The target is a VapC family toxin from a type II toxin-antitoxin system of Actinomycetaceae.

Target sequence: MLLYFDTSAIVKLMRDEAETAALHRFMQSEPNIYFTCDLSRTEIGRVAIRQQLDPAIVAQTVGVFDILTLDTETYNQAASLLHPFLRSLDAIHLASALELGSELDGVVTYDDRMREAAHDCGLQVFSPR

The binder is a nanobody, starting from this sequence: EVQLVESGGGVVQPGRSLRLSCAASGFTFSRYAMHWVRQAPGKGLEWIGNITALGNTNYNPSLKSLVTISRDDSTNTLYLQMNSLRAEDTAIYYCARLVLPLPLPRGLDDYWGKGTLVTVSS

Predicted structure:
């Protein structure tokens, strides 16, 4: 599968959280390709600083994903999403995911707003527990 | 059965370059990210870098300018090019098929080769 991860899912790869074991099992069940966007580089770096994690975890976590670049079109698409309670960072993630087009098999997220918006866009949503 | 076999290790002088190979079998190599990891004597595992199924490379920042990872999907072979070798690069070098970041002991659903020893010695 081609799967897009937002930050709520990525952080579970950086440290042991309640859902981490289920997420690991889900990712190991078949050969998948994982995407996220450049915003995640910043978010991963900020998590590592706040949690005083080894800088090597940042590079390893980024290395799980193929990174989509953000450009003006991505930001304009994010601004145009018709979900009034979707926060700006989640809108950027969703717009990035939608750029993968019909090849995208789903979104991996644990954020309720992101889950609802992705589902409303016709995307399959995964939140392994 | 998944098998990963490293080769190309040996004794090499400081300042020289070395290319390691990893022959993969028992799985669809082109669909998986592949990793290089090393372990110096008396040290823990150190992640060198990976190459994704799409061919994008990521490196440990401490090694970024010294190593290059590549893959040949037609021969199911992973490569590690190391340049300007130093005594501290003496280690066992492992090829690995990992899904997740490298934080955990062996026995998780990861696959590792037996390693190839590189000794950097004058």
């Amino acid at each position: 599968m081609l799967l897009y991860f937002d930050t709520s899912a990525i952080v579970k790869l950086m440290r042991d959280e309640a859902e981490t074991a289920a997420l690991h099992r889900f990712m190991q069940s078949e050969p998948n390709i994982y995407f996220t966007c450049d915003l995640s580089r910043t978010e991963i770096g900020r998590v590592a600083i706040r949690q005083q994690l080894d800088p090597a975890i940042v590079a390893q976590t980024v290395g799980v994903f193929d990174i989509l670049t953000l450009d003006t079109e991505t930001y304009n698409q994010a601004a145009s999403l018709l979900h009034p309670f979707l926060r700006s960072l989640d809108a950027i993630h969703l717009a990035s995911a939608l750029e993968l087009g019909s090849e995208l098999d789903g979104v991996v997220t644990y954020d309720d707003r992101m889950r609802e918006a992705a589902h409303d866009c016709g995307l399959q949503v995964f939140s392994p527990r | 059965e998944v098998q990963l076999v490293e080769s190309g290790g040996g004794v090499v002088q400081p300042g020289r370059s070395l290319r390691l190979s990893c022959a993969a079998s028992g799985f669809t190599f082109s669909r998986y990210a592949m990793h290089w990891v090393r372990q110096a004597p008396g040290k823990g595992l150190e992640w060198i870098g990976n190459i994704t199924a799409l061919g994008n490379t990521n490196y440990n920042p401490s090694l970024k300018s010294l190593v290059t990872i590549s893959r040949d999907d037609s021969t199911n072979t992973l490569y590690l090019q190391m340049n300007s070798l130093r005594a501290e690069d003496t280690a066992i070098y492992y090829c690995a098929r990992l899904v997740l970041p490298l934080p955990l002991p062996r026995g998780l659903d990861d696959y590792w080769g037996k390693g190839t020893l590189v000794t950097v010695s004058s």

The site spans helical surface around target H24, Q28 and I57 to V64, a loop bearing P31, and strand residues including I33, F35 and D66. Numbering runs sequentially along each chain and follows no antibody scheme. All structures and effects on binding here are computed, not measured. Each mutant is built on the best design so far, called the template, and compared with it. Mutations are always in the binder.

## Mutant 1

Binder T52, in CDR2, hydrogen-bonds to target D66, while P101, in CDR3, rests against target L13, I57, Q60 and V64. What follows from T to G at position 52 with P to G at position 101?

Result: The pair is strongly disfavored by the calculation, which finds no reliable bound arrangement. Glycine removes both contacting side chains and probably loosens both loops, though the two effects cannot be separated.

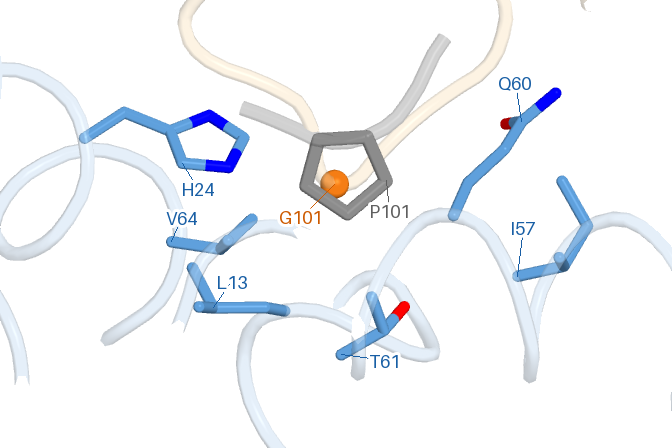
P to G at position 101, with the old side chain gray, the new residue orange, and target residues including L13, I57, Q60 and V64 blue. Only one of the repeated predictions is pictured each time, with dashes for its possible hydrogen bonds; only those that persist from model to model count as bonds in the text.

## Mutant 2

Binder N50, in CDR2, hydrogen-bonds to the backbone of target G63, and D109, in CDR3, grazes target Q28. How does N to K at position 50 fare alongside D to Y at position 109?

Result: Binding is predicted to diminish sharply, and the nanobody cannot be placed with confidence. Lysine may be too long to replace a short amide against the target backbone, but the tyrosine could also contribute.

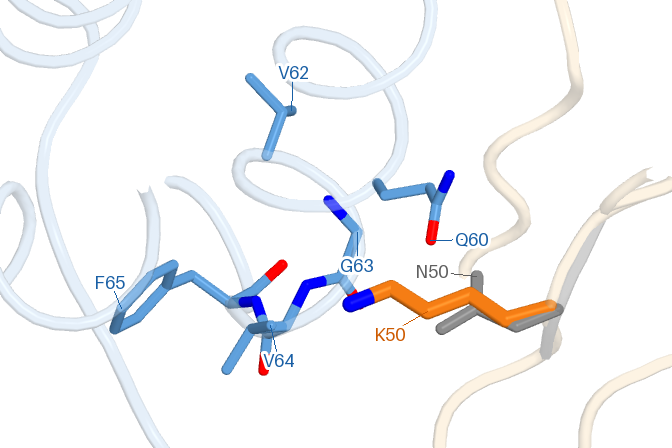
N to K at position 50, overlaid on the template's pose near target G63 and V64.

## Mutant 3

Binder T52 both lies against target D66 and hydrogen-bonds to it. What does T to F at position 52 do alone?

Result: The calculation strongly disfavors it and yields no dependable complex. Phenylalanine has no hydroxyl to offer the carboxylate, and its ring probably crowds a spot suited to a small polar residue.

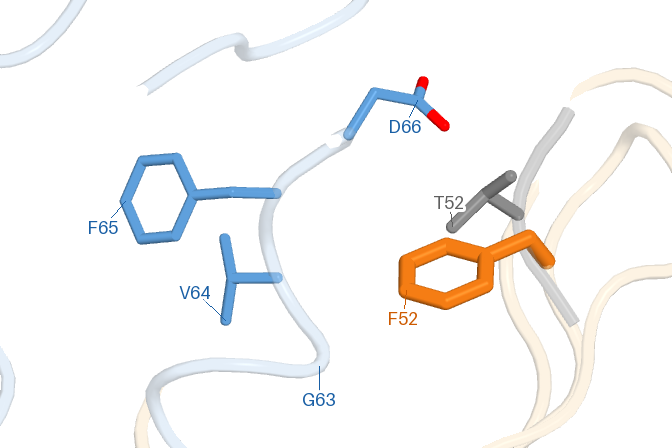
T to F at position 52, beside target G63, V64, F65 and D66.

## Mutant 4

Binder L54, in CDR2, nestles against target I33, F35 and D66. What is the effect of L to D at position 54?

Result: This mutation is predicted to diminish binding greatly, leaving no credible docking geometry. Aspartate likely gives up the nonpolar contact with target I33 and F35 while bringing a negative charge next to D66.

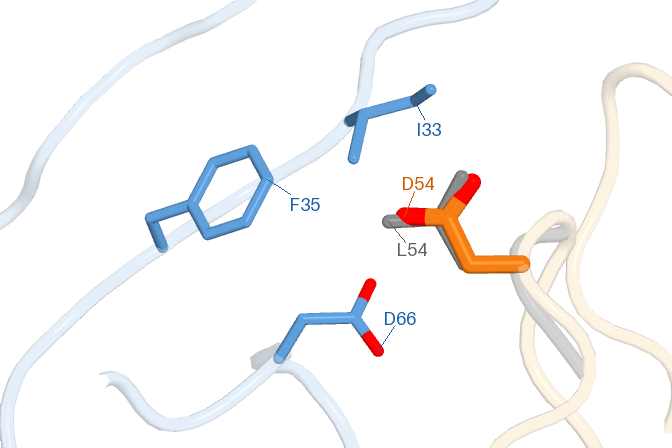
L to D at position 54, overlaid on the template's pose with target I33, F35 and D66.

## Mutant 5

Binder N58, in CDR2, touches target G63, and V99, in CDR3, meets target M27 and Q28. What happens with N to A at position 58 and V to L at position 99?

Result: The pair is favored by the calculation and becomes the template. A58 only brushes target A59 and G63, while L99 contacts Q28 but no longer M27. The contacts do not explain the gain, and neither mutation can be credited alone.

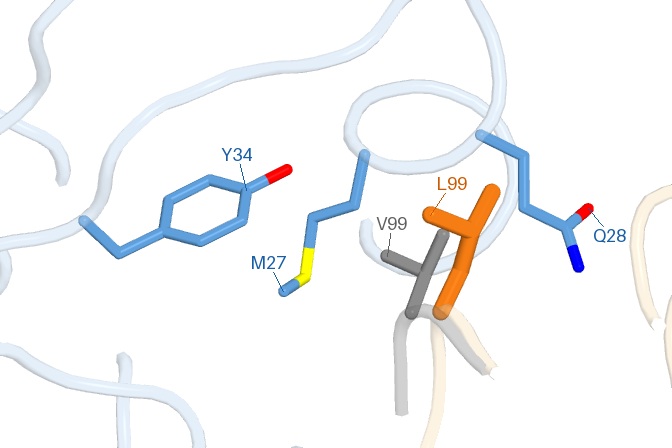
V to L at position 99, with target M27, Q28 and Y34.

## Mutant 6

Binder L104, in CDR3, leans on target L13 and H24. How does L to F at position 104 compare?

Result: Predicted binding is essentially unchanged, so the template keeps leucine. The ring retains both neighbors and also reaches target R15 and T20, but contact with these polar residues apparently adds little.

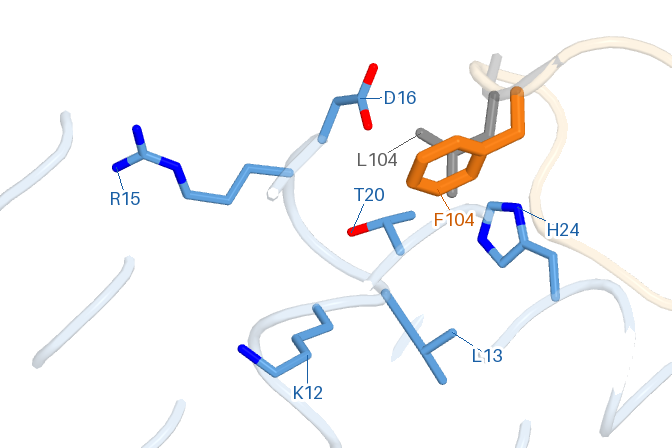
L to F at position 104, near target L13, R15, T20 and H24.

## Mutant 7

Binder T52 and N56, both in CDR2, each hydrogen-bond to target D66. What comes of T to Y at position 52 with N to R at position 56?

Result: The mutant is heavily disfavored by the calculation, and its placement on the target is uncertain. Arginine could in principle pair with aspartate, but it brings no rescue here. Given the outcome with phenylalanine, the ring at 52 may be enough to explain the loss.

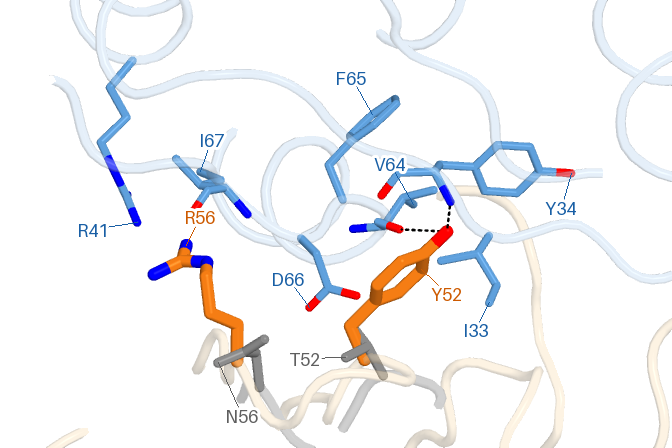
T to Y at position 52 and N to R at position 56, around target F65, D66 and I67.

## Mutant 8

Binder A33, in CDR1, makes no consistent contact with the target. What does A to R at position 33 change?

Result: It is predicted to boost binding, and R33 joins the template. The arginine lies against target V64, so its long side chain plausibly fills space that alanine cannot reach. No salt bridge appears in the model.

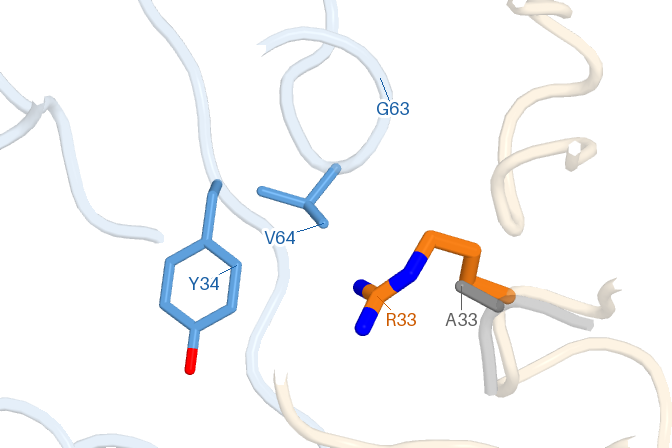
A to R at position 33, with target Y34, G63 and V64.

## Mutant 9

In CDR3, binder L102 hydrogen-bonds through its backbone to target Q60, while P103 has no regular partner on the target. What follows from L to T at position 102 and P to F at position 103?

Result: The calculation favors the pair, and both are carried forward. T102 keeps the backbone bond, adds a side-chain hydrogen bond to target Q60 and fits against that residue. F103 covers target I57 and Q60. The gain probably reflects a closer polar and nonpolar fit to this helix, though each mutation's share is unknown.

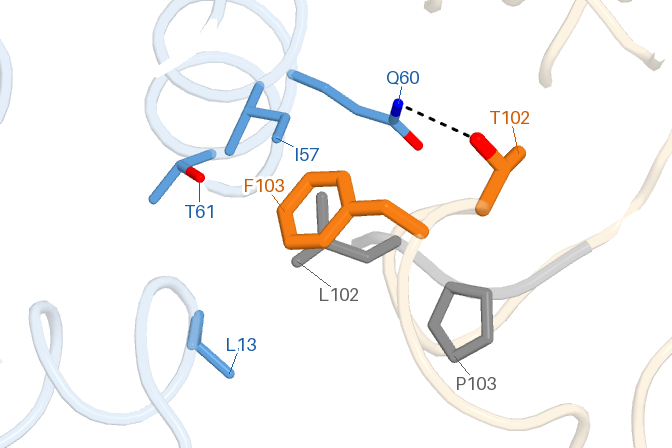
L to T at position 102 and P to F at position 103, with target L13, I57, Q60 and T61.

## Mutant 10

Binder Y32, in CDR1, rests on target P31, and F103 on target I57 and Q60. How does Y to F at position 32 fare with F to I at position 103?

Result: Binding is predicted to diminish steeply. F32 still meets target P31, but I103 loses I57 and only skims Q60. Binder T102 also loses its hydrogen bonds to Q60, and P101 its contact there. This pattern suggests that the shorter, branched isoleucine unsettles the loop, although a cost from the missing hydroxyl at 32 is not excluded.

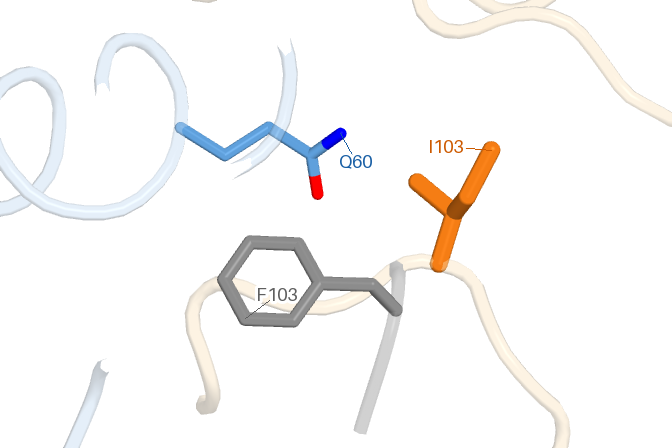
F to I at position 103 near target Q60, with the template overlaid on the mutant's pose.

## Mutant 11

Binder Y32 contacts target P31, while Y59, in CDR2, just reaches target A59. What happens with Y to R at position 32 and Y to S at position 59?

Result: The pair is disfavored by the calculation. R32 finds no lasting contact, and S59 stays at the fringe of target A59. Binder L99 trades its contact with target P31 in the template for one with M27, and F103 picks up target M14. Uncovering P31 is a plausible cause, since aromatic rings stack well on proline, but the serine may matter too.

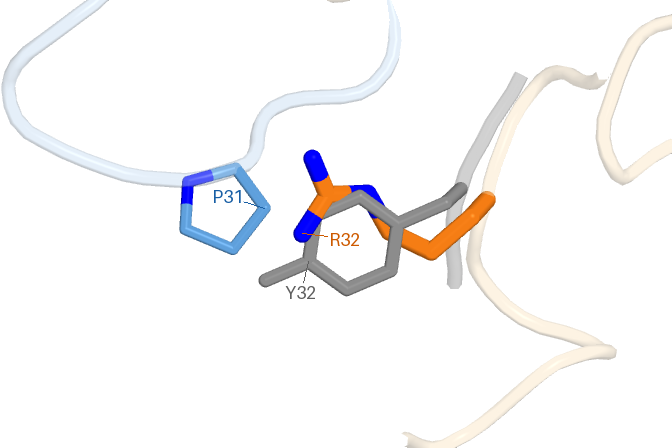
Y to R at position 32, beside target P31.

## Mutant 12

Binder R33 lies against target V64, and T52 hydrogen-bonds to target D66. What is the effect of R to G at position 33 with T to Y at position 52?

Result: The calculation strongly disfavors this mutant and settles on no trustworthy pose. Glycine removes the side chain that reaches V64, and tyrosine again puts a ring beside D66. Both probably hurt.

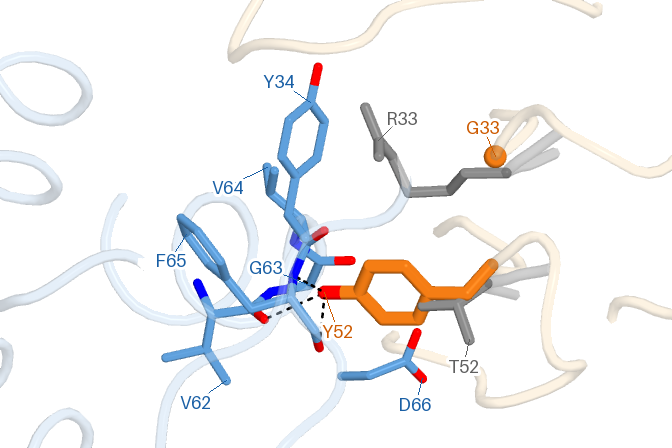
R to G at position 33 and T to Y at position 52, near target Y34, V64 and D66.

## Mutant 13

Starting from the same contacts, binder R33 with target V64 and T52 with target D66, what comes of R to N at position 33 and T to G at position 52?

Result: These mutations are predicted to diminish binding greatly. N33 hydrogen-bonds to the backbone of target G63 and V64, but G52 hardly reaches D66. Binder N56 loses its bond to D66 and meets target I67, while the backbone of binder A53 bonds to D66 instead. Binder R31 gains target I33, but Y32 leaves target P31 and L99 leaves Q28. The interface seems to shift, with the new bonds failing to repay what is lost.

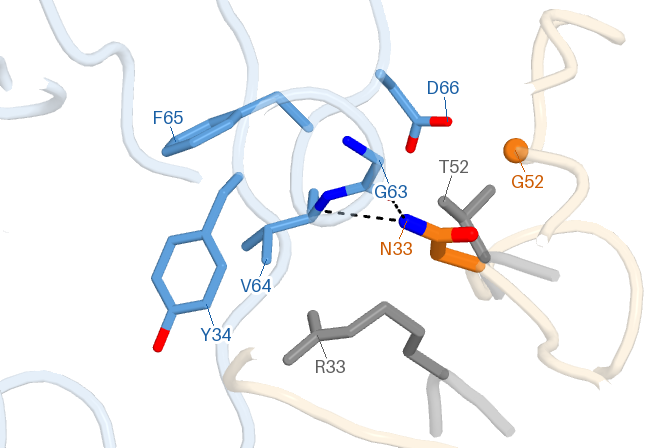
R to N at position 33 and T to G at position 52, near target G63, V64 and D66.

## Mutant 14

In CDR3, binder L100 sits against target H24, M27 and Q28, and L104 now touches H24. How does L to I at position 100 fare with L to F at position 104?

Result: The calculation rates the mutant about level with the template, which is retained. I100 keeps target H24 and Q28 but loses M27, and F104 spreads over target L13, R15, D16, T20 and H24. Binder F103 gains target M14, while L99 loses target P31 and P101 loses V64. These changes may cancel, or each may matter little.

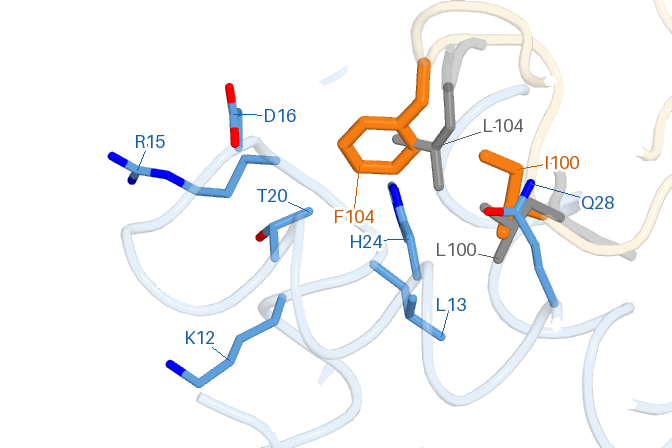
L to I at position 100 and L to F at position 104, near target L13, T20, H24 and Q28.

## Mutant 15

Binder L104 contacts target H24, and G107, also in CDR3, grazes target Q28. What follows from L to Y at position 104 with G to V at position 107?

Result: The pair is predicted to diminish binding. Neither new residue holds a contact with the target, binder L99 loses target P31, and T102 fits less closely against Q60. Since phenylalanine is tolerated at 104, a ring alone is an unlikely cause. The added hydroxyl may be unwelcome, or valine may restrict a loop shape that glycine allows.

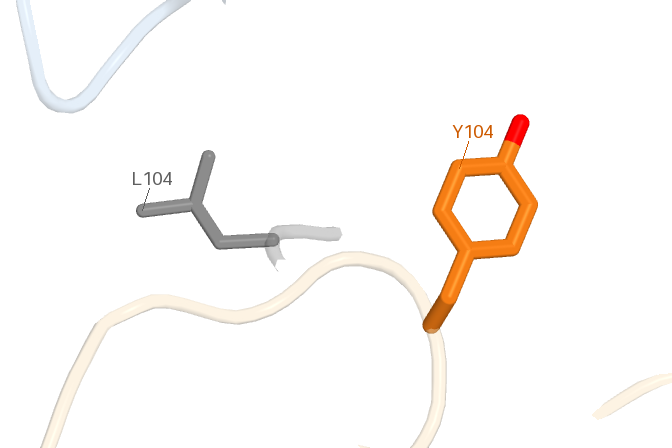
L to Y at position 104, with the template overlaid on the mutant's pose and no target residue near enough to draw.

## What the target asks of a binder

The best design is mutant 9, which the calculation strongly favors over the start. It carries A to R at position 33, N to A at position 58, V to L at position 99, L to T at position 102 and P to F at position 103, and its interface is predicted with confidence.

Final sequence: EVQLVESGGGVVQPGRSLRLSCAASGFTFSRYRMHWVRQAPGKGLEWIGNITALGNTAYNPSLKSLVTISRDDSTNTLYLQMNSLRAEDTAIYYCARLLLPTFLPRGLDDYWGKGTLVTVSS

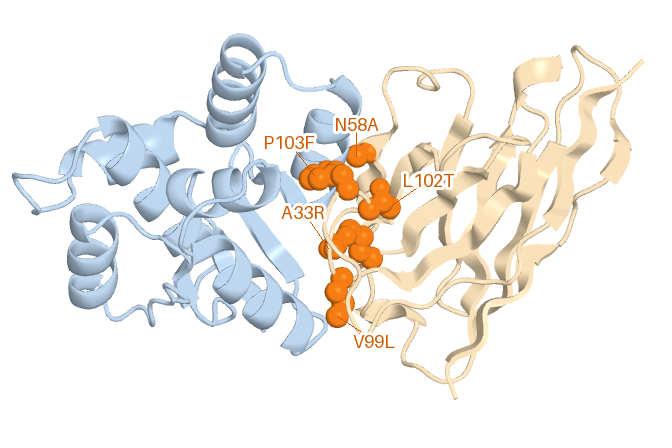
The final complex, with the target pale blue, the binder pale orange and the side chains that differ from the start as orange spheres.

Along the target's strands, the predictions favor compact polar residues in CDR2 next to a hydrophobic one. Binder T52 and N56 hydrogen-bond to target D66, L54 covers target I33 and F35, and N50 bonds to the nearby backbone of target G63. In CDR1, they favor a long side chain at 33 reaching target V64, and probably an aromatic ring at 32 over target P31. Of these preferences, only those at 33, 52 and 54 rest on single mutations.

Around target Q60, the favored combination is binder P101, a small hydrogen-bonding residue at 102 and an aromatic one at 103, with framework W47 and P61 touching the same helix. Binder leucines 99, 100 and 104 cover the stretch from target H24 to P31, and wider contact from phenylalanine at 104 brings no predicted benefit.

The predictions argue most directly against a bulky ring at 52 and a negative charge at 54. Paired mutations also counsel against glycine at 52 or 101, lysine at 50, arginine at 32, isoleucine at 103, and tyrosine at 104 together with valine at 107.